# Tuning a nanobody against a LysR substrate binding domain

The target was the LysR substrate binding domain protein from Mycolicibacterium.

Target sequence: MMRYVPVASPGFVARHLPDGFTARAAAAAPSLAWNRADGLQDMLVRKAFRRNISRPVHYVPTADGFGAAVHAGLGWGMFPADLAADTLADGSFVRISDIHLDVPLYWQCWKLDSPLLDRLTEAVLAARGRTTE

Starting nanobody, numbered sequentially rather than by an antibody scheme: QVQLQESGGGLVQAGGSLRLSCAASGSISSKNLFGWYRQAPGKQREFVAISLGAYIDYAGSVKGRFTISRDNAKNTVYLQMNSLEPEDTAVYYCNVLVNVKRYWGQGTQVTVSA

Backbone model:
Amino acid sequence: MMRYVPVASPGFVARHLPDGFTARAAAAAPSLAWNRADGLQDMLVRKAFRRNISRPVHYVPTADGFGAAVHAGLGWGMFPADLAADTLADGSFVRISDIHLDVPLYWQCWKLDSPLLDRLTEAVLAARGRTTE
Amino acid sequence: QVQLQESGGGLVQAGGSLRLSCAASGSISSKNLFGWYRQAPGKQREFVAISLGAYIDYAGSVKGRFTISRDNAKNTVYLQMNSLEPEDTAVYYCNVLVNVKRYWGQGTQVTVSA
């Protein structure tokens, strides 16, 4: 199982989420997805609001590019909690909701077709040995 | 239970300056995202400036004229507004993000006359 948390840059939060991560904000605020098979953002929204909410999406299918897109304020995205720990601690990323997703690794096999995904996957698998609460 | 109180608004002629203050109570630190927003009559509230630790950002319309700053000892955030224009007329609000919850002040009126 891998824990994903929703994050965005401070600038994105200020511009798109001034009242928090509400259903209204989720409909307007751009999200980032790896590719069209990446449903994590849809799953978070459904968990938070108990319905589907259509919203703008940017597709960024590389580990370095995904992180850079979040940092640049292009959208909010689902990040492995262990991978985001340092950026959340120093304020480069801001967590936008208390909700998280715990995702089996087999649900992520569609990401293993990307050579650049291997670095993100390796970092996440190395971090699995840490206790999560 | 965070409470925010804005002050420093008022009437000023175009080209003038004002300094807004936002005093915070409760458990607030430099690791909390503070923001200034404004709302003109009949318009949507808009982003003005934010501060989170060393990170600072501004809306394009105020960049170079407004400066956000913070006094952590007084738990207070400031907005220095220079070269004011009639288009800056609005109620100015501060907010802070604590955990994933936002807290808003009551607002302070800024009126810029031609």

All structures and binding effects described here were computed predictions, not measurements.

## CDR1 and CDR2 around the target's Pro10

The first variant carried Leu33Ile in CDR1, where the leucine rested against Val13 in a target helix. The mutation was predicted to destabilize the complex severely, so the starting nanobody remained the baseline. The variant could not be placed reliably on the target, which left no new contacts to interpret. Isoleucine is as hydrophobic as leucine but branches closer to the backbone, so the difficulty may have been one of shape.

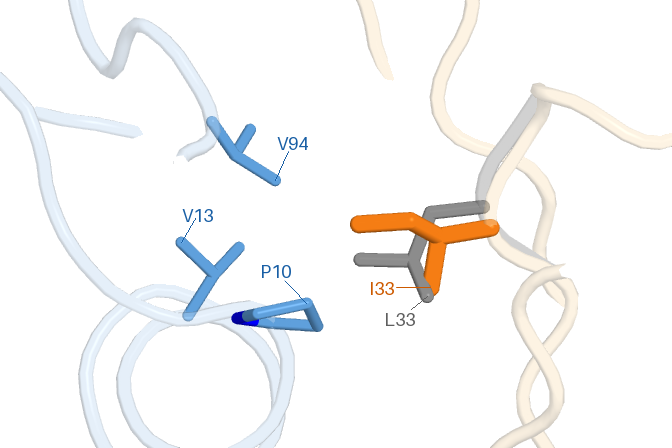
Leu33Ile beside target Pro10, Val13 and Val94, with the old side chain in gray, the new one in orange and target residues in blue. In every panel, a dashed line is a polar contact in that particular model; a bond that most other predictions lack is treated as absent in the text.

Tyr55Leu replaced a CDR2 tyrosine that lay against the target's Pro10. Predicted binding after this mutation was sharply reduced, and the tyrosine stayed. No trustworthy arrangement of the complex emerged. Aromatic rings often pack well on proline, and leucine may have fitted that surface poorly in this nanobody, but one failed replacement could not show that a ring was required.

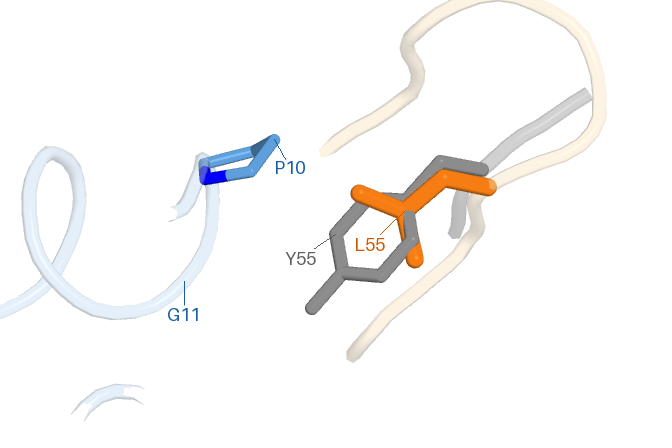
Tyr55Leu with target Pro10 and Gly11.

Gly53Lys added a long, positively charged side chain at a CDR2 position that had no consistent contact with the target. As a result, predicted affinity was gained, and the variant became the baseline. Lys53 formed a hydrogen bond to the backbone of target Ala89 and packed against target Asp90. The lysine probably helped by reaching a helix that glycine had left unused. Its charge may also have suited the nearby aspartate, although no salt bridge was modelled.

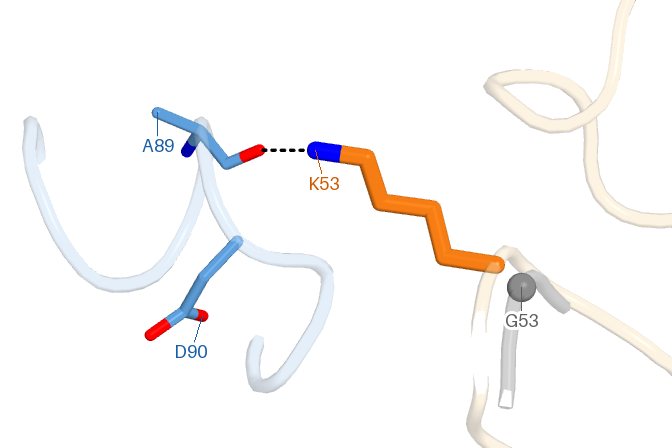
Gly53Lys with target Ala89 and Asp90.

## CDR3 at the target's Pro18 loop

Arg102His changed a CDR3 arginine that hydrogen bonded to the backbone of target Leu17 and Pro18 and lay against Pro18 and Asp19. Of the baseline and this variant, the better predicted binder was the variant, so His102 was carried forward alongside Lys53.

Histidine kept the same contacts. Elsewhere, the nanobody's Leu33 gained packing against target Pro10, and its Asn95 gained a hydrogen bond to the backbone of target Pro18. A compact ring that could still donate hydrogen bonds may have let the neighbouring surfaces settle closer together than the long arginine allowed.

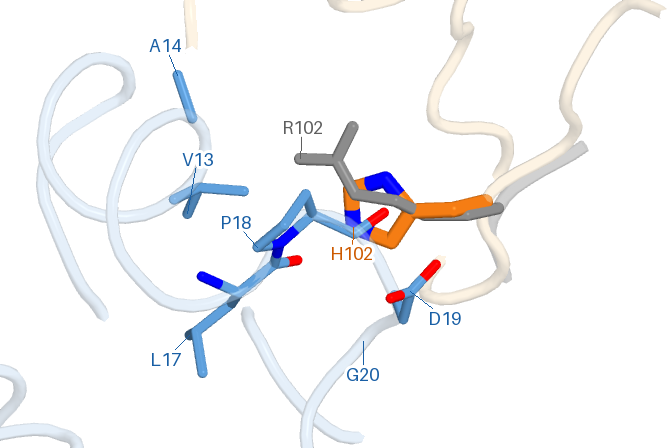
Arg102His with target Leu17, Pro18, Asp19 and Gly20, along with Val13 and Ala14.

## Side chains facing the target's Pro10, Val13 and Pro18

The next variant combined Leu33Glu and Leu52Val. In the baseline, Leu33 touched target Pro10 and Val13, while Leu52 in CDR2 touched target Pro10 and Gly91. Together the mutations were predicted to destabilize the complex greatly, and neither was kept.

Glu33 and Val52 both still reached Pro10, but their contacts with Val13 and Gly91 disappeared, as did the hydrogen bond from nanobody Asn95 to target Pro18. A charge on a nonpolar patch and a shortened hydrophobic side chain were both plausible costs, and their shares could not be separated.

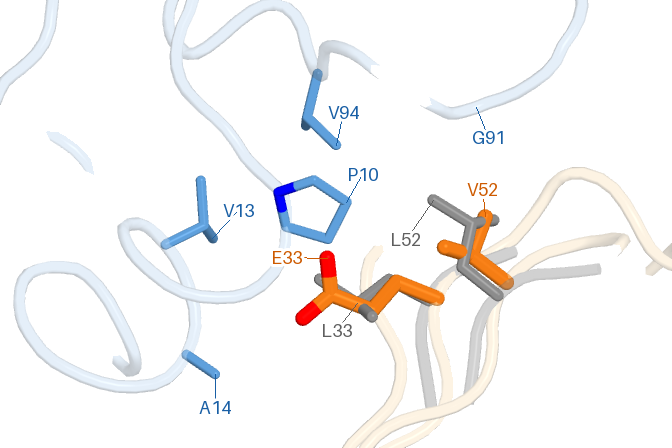
Leu33Glu and Leu52Val with target Pro10, Val13, Ala14, Gly91 and Val94.

Leu33Lys was then paired with Asn95Arg, changing both the leucine on target Pro10 and Val13 and the CDR3 asparagine bonded to the backbone of target Pro18. Modelled binding after these mutations was much reduced, and the baseline stood. The prediction gave no dependable placement of the nanobody. Long, charged side chains may have been hard to accommodate against this largely nonpolar surface, though either mutation could have been responsible.

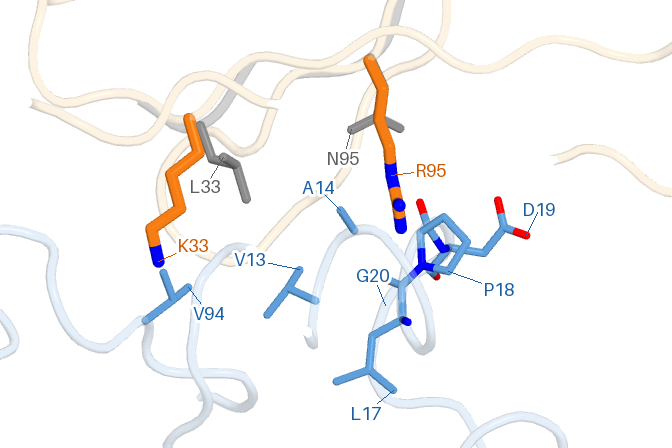
Leu33Lys and Asn95Arg, laid onto the earlier design's pose, with target residues including Val13, Ala14, Pro18 and Val94.

Leu52Ile altered only the branching of the side chain that spanned target Pro10 and Gly91. Predicted affinity was neither gained nor lost, so Leu52 was retained. Isoleucine preserved those contacts, and the nanobody's Val100 picked up packing against target Arg95. Position 52 seemed to accept either shape when size and hydrophobicity were maintained.

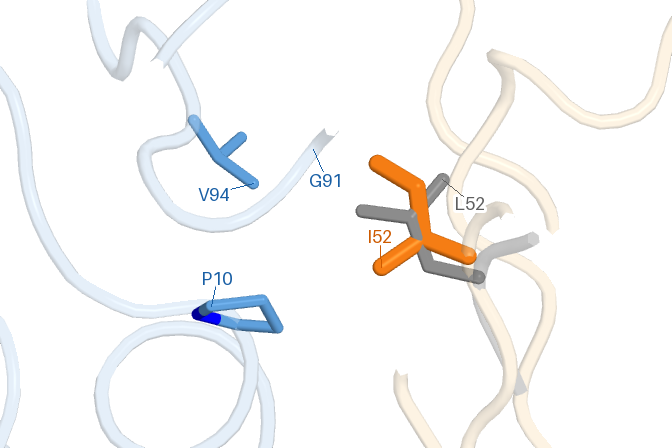
Leu52Ile with target Pro10, Gly91 and Val94.

## CDR2 on the helix and CDR3 along the target's Arg95 loop

Asp57Glu and Leu97Lys were introduced together. Asp57 in CDR2 formed a salt bridge with target Arg15, whereas Leu97 in CDR3 only grazed target Val13 and Val94. Between this variant and the baseline, the prediction favored the variant, and both mutations joined the baseline.

Glu57 kept the salt bridge, and Lys97 made a new hydrogen bond to the backbone of target Arg95. The nanobody's Val100 also came to rest against that arginine, while its Tyr37 lost a hydrogen bond to the backbone of target Ala14. Trading a marginal hydrophobic contact for a polar bond was a plausible source of the gain, but this variant alone could not assign the credit.

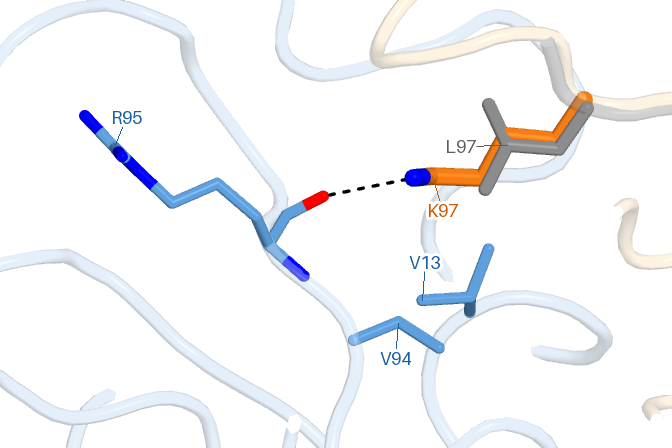
Leu97Lys with target Val13, Val94 and Arg95.

Tyr55Ile returned to the tyrosine lying on target Pro10. The mutation was predicted to leave the stability of the complex essentially unchanged, and Tyr55 stayed. Ile55 packed against target Pro10 and Gly91, and the bond from nanobody Tyr37 to target Ala14 reappeared. An aromatic ring therefore seemed dispensable here. The contrast with Tyr55Leu could have reflected either side-chain shape or the mutations the baseline had acquired since then.

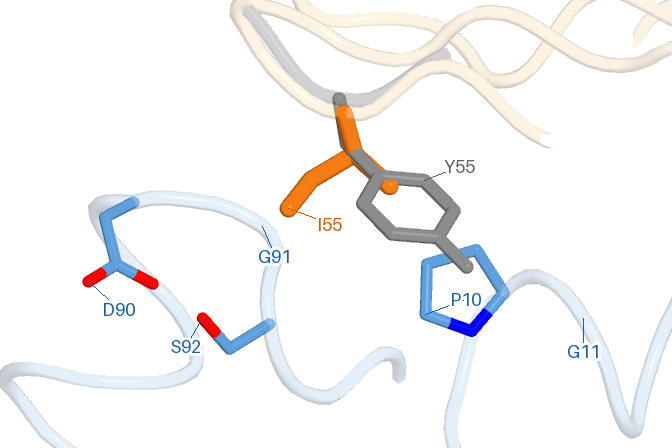
Tyr55Ile with target Pro10, Gly11, Asp90, Gly91 and Ser92.

Val100His placed a larger, polar ring where a CDR3 valine lay along target Arg95, Ile96, Ser97 and Asp98. Computed binding after the mutation was reduced, and the valine was kept.

His100 hydrogen bonded to target Asp98 and the backbone of Arg95, but no longer touched Ile96. The nanobody's Lys53 and Lys97 gained contacts, while its Leu33 and Leu52 both lost their packing against target Pro10. The histidine may have shifted the nanobody away from that hydrophobic patch, a cost that new hydrogen bonds apparently did not repay.

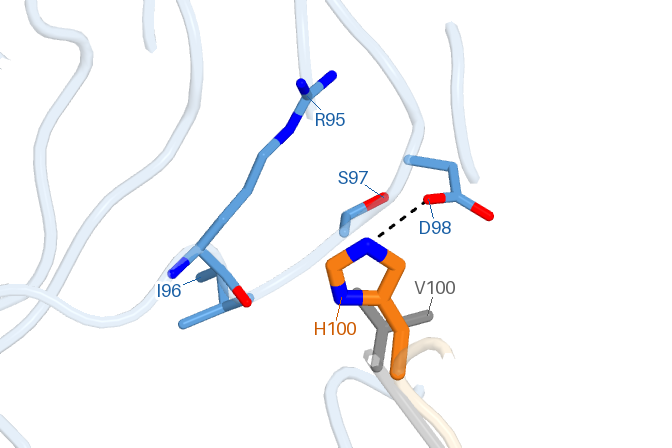
Val100His with target Arg95, Ile96, Ser97 and Asp98.

## CDR1 and CDR2 from the centre to the rim

Leu33Ile was tested again on the current baseline, in which the leucine touched both Pro10 and Val13 of the target. Predicted affinity was lost as a result, though less dramatically than before, and Leu33 remained.

This time the complex could be interpreted: Ile33 touched target Pro10 and Val94 but had let go of Val13. The nanobody's Lys97 now reached Val13 and its Tyr37 regained the bond to target Ala14, without making up the difference. Setbacks on two different baselines suggested that leucine's particular shape suited this site.

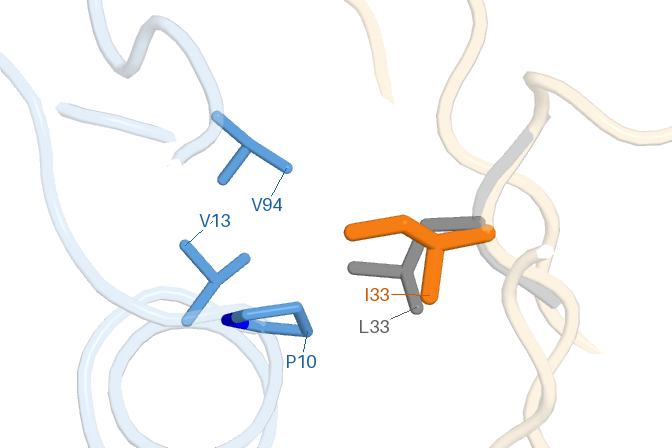
Leu33Ile with target Pro10, Val13 and Val94.

Lys31Leu replaced a CDR1 lysine that had no persistent contact with the target. Neither the variant nor the baseline emerged as the better predicted binder, so the lysine stayed. Leu31 only brushed target Ala89, probably burying too little surface for its hydrophobicity to matter.

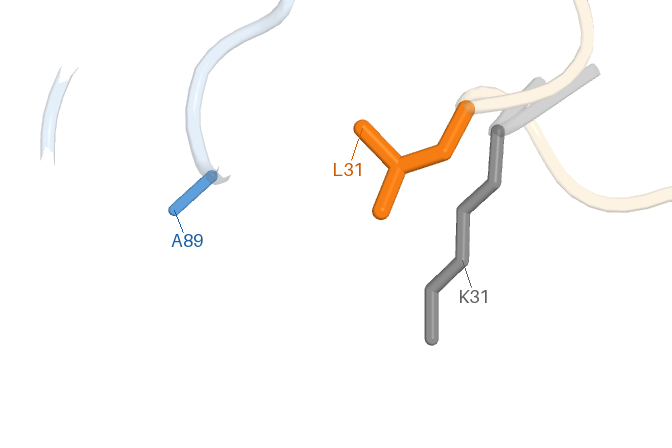
Lys31Leu with target Ala89.

Ala54Lys changed a CDR2 alanine that likewise did not engage the target consistently. The modelled complex was left about as stable as before, and the mutation was not adopted. Lys54 found no lasting partner either. Compared with the gain from neighbouring Lys53, this suggested that a lysine had to reach the target to help, and that extra positive charge alone did little.

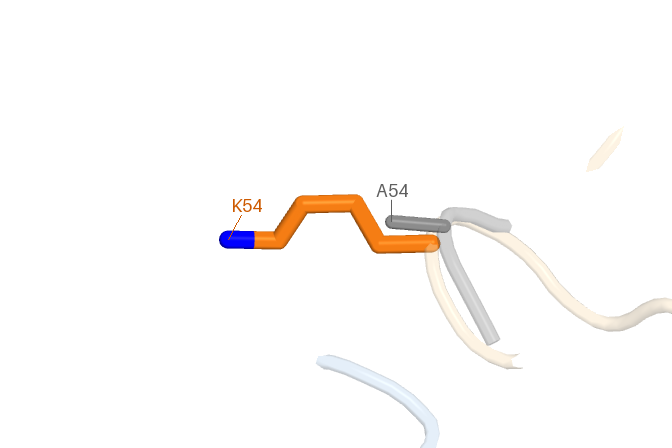
Ala54Lys, with no target residue close enough to be drawn.

Lys31Leu and Leu52Ile were next combined, changing the unengaged CDR1 lysine and the leucine on target Pro10 and Gly91. Predicted binding after the pair was about unchanged, and the baseline was retained. Leu31 skimmed target Leu88 and Ala89, while Ile52 reproduced the leucine's contacts. Two individually neutral mutations showed no sign of cooperating.

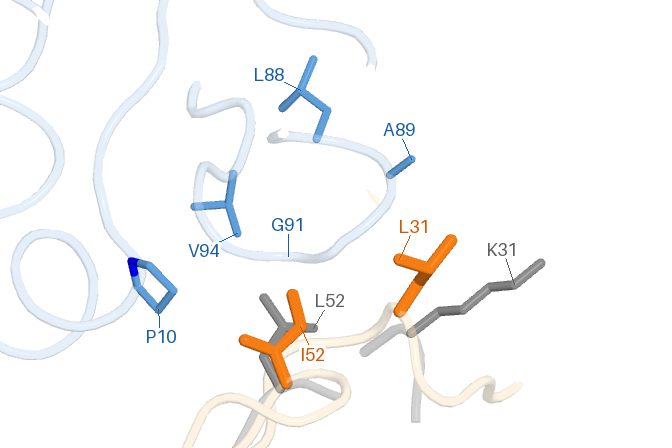
Lys31Leu and Leu52Ile with target Pro10, Leu88, Ala89, Gly91 and Val94.

## The target helix from Pro10 to Arg15

Glu57Asp restored the original, shorter acid at the salt bridge with target Arg15. Computed affinity was neither gained nor lost, and Glu57 stayed in the baseline. Aspartate formed the same bridge, and nanobody Tyr37 recovered its bond to the backbone of target Ala14. Because Lys97 was still present, this reversion separated the earlier pair of mutations and pointed to Leu97Lys as the source of their benefit.

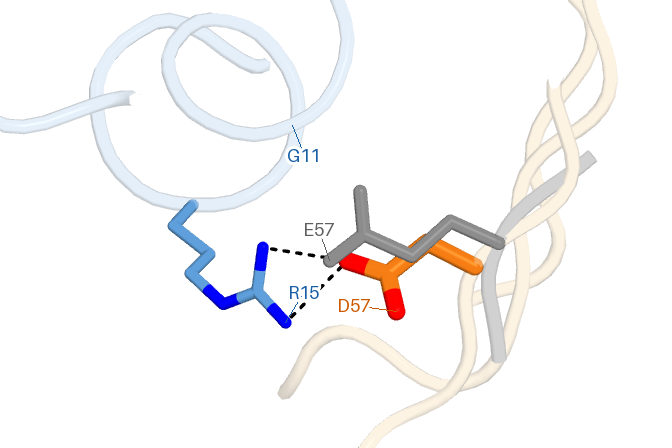
Glu57Asp with target Gly11 and Arg15.

Leu33Ser came together with Ile50Leu. Leu33 covered target Pro10 and Val13, and Ile50 in CDR2 sat against target Pro10 and Ala14. Of the two designs, the better predicted binder was the baseline, so both mutations were dropped.

Leu50 kept the isoleucine's contacts, but Ser33 had no stable hold on the target. The nanobody's Leu52 also parted from target Gly91, and its Lys53 from target Asp90, although Tyr37 bonded to target Ala14 and Lys97 touched target Val13. The small, polar serine probably left a gap over the hydrophobic patch, but a contribution from Ile50Leu could not be excluded.

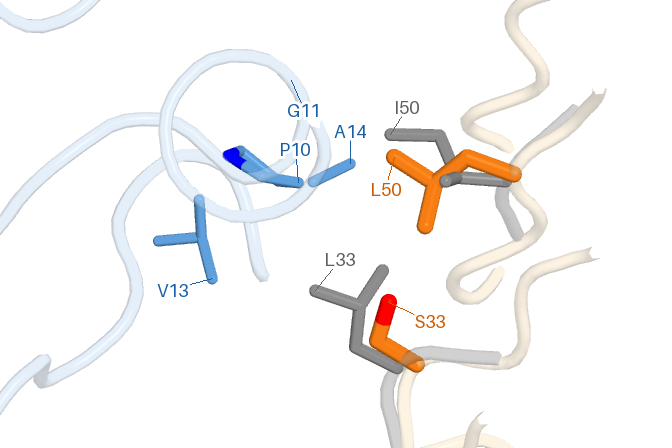
Leu33Ser and Ile50Leu with target Pro10, Gly11, Val13 and Ala14.

## The target loop from Arg95 to Asp98

Val100Ile added one carbon to the valine lying along target Arg95 through Asp98. The mutation was predicted to leave the complex about equally stable, and Val100 was retained. Ile100 touched target Ile96, Ser97 and Asp98 but not Arg95. Unlike histidine, it preserved the Ile96 contact and the packing around target Pro10, which may explain why it was tolerated.

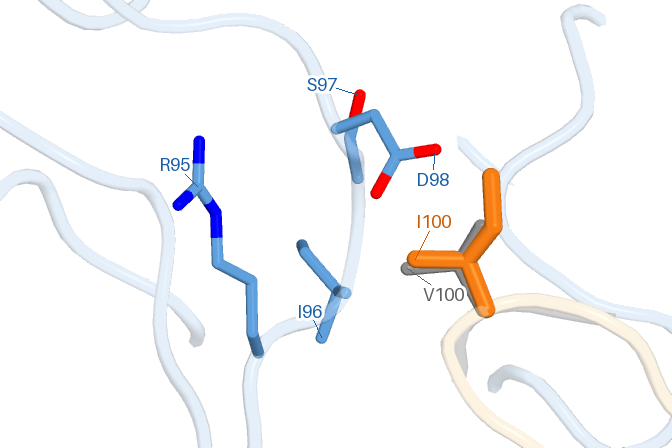
Val100Ile with target Arg95, Ile96, Ser97 and Asp98.

## The interface as a whole

The best design carried Gly53Lys, Asp57Glu, Leu97Lys and Arg102His. It was predicted to bind far better than the starting nanobody, and its interface was modelled with confidence.

Final sequence: QVQLQESGGGLVQAGGSLRLSCAASGSISSKNLFGWYRQAPGKQREFVAISLKAYIEYAGSVKGRFTISRDNAKNTVYLQMNSLEPEDTAVYYCNVKVNVKHYWGQGTQVTVSA

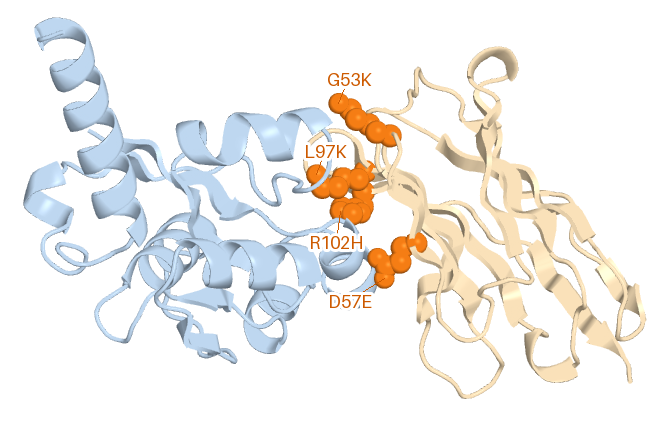
The whole final complex, with the target in pale blue, the nanobody in pale orange and the side chains that differ from the start as orange spheres.

The predictions favored a hydrophobic cover over the target's Pro10, Val13 and Ala14, supplied by nanobody Leu33, Tyr37, Phe47, Ile50, Leu52 and Tyr55. Position 33 appeared the most demanding, since every variant that replaced its leucine fared worse. Position 52 accepted leucine or isoleucine, and position 55 tyrosine or isoleucine. On the target's Arg95 loop, a branched hydrophobic residue, valine or isoleucine, suited nanobody position 100.

Around that packing, the predictions favored polar side chains able to reach the target's backbone: Lys53 to target Ala89, Lys97 to target Arg95, and a compact His102 to target Leu17 and Pro18, with nanobody Asn95 also bonding to Pro18. Either acid at position 57 served target Arg15. Framework Arg45 and Trp104 engaged target Asp19, although they were never varied.

The changes to avoid, by these predictions, were replacing Leu33, placing histidine at position 100 and, at least in the starting nanobody, placing leucine at position 55. Mutations at the peripheral positions 31 and 54 offered no expected gain. New hydrogen bonds appeared worthwhile only when the hydrophobic packing on the target's Pro10 and Val13 stayed intact.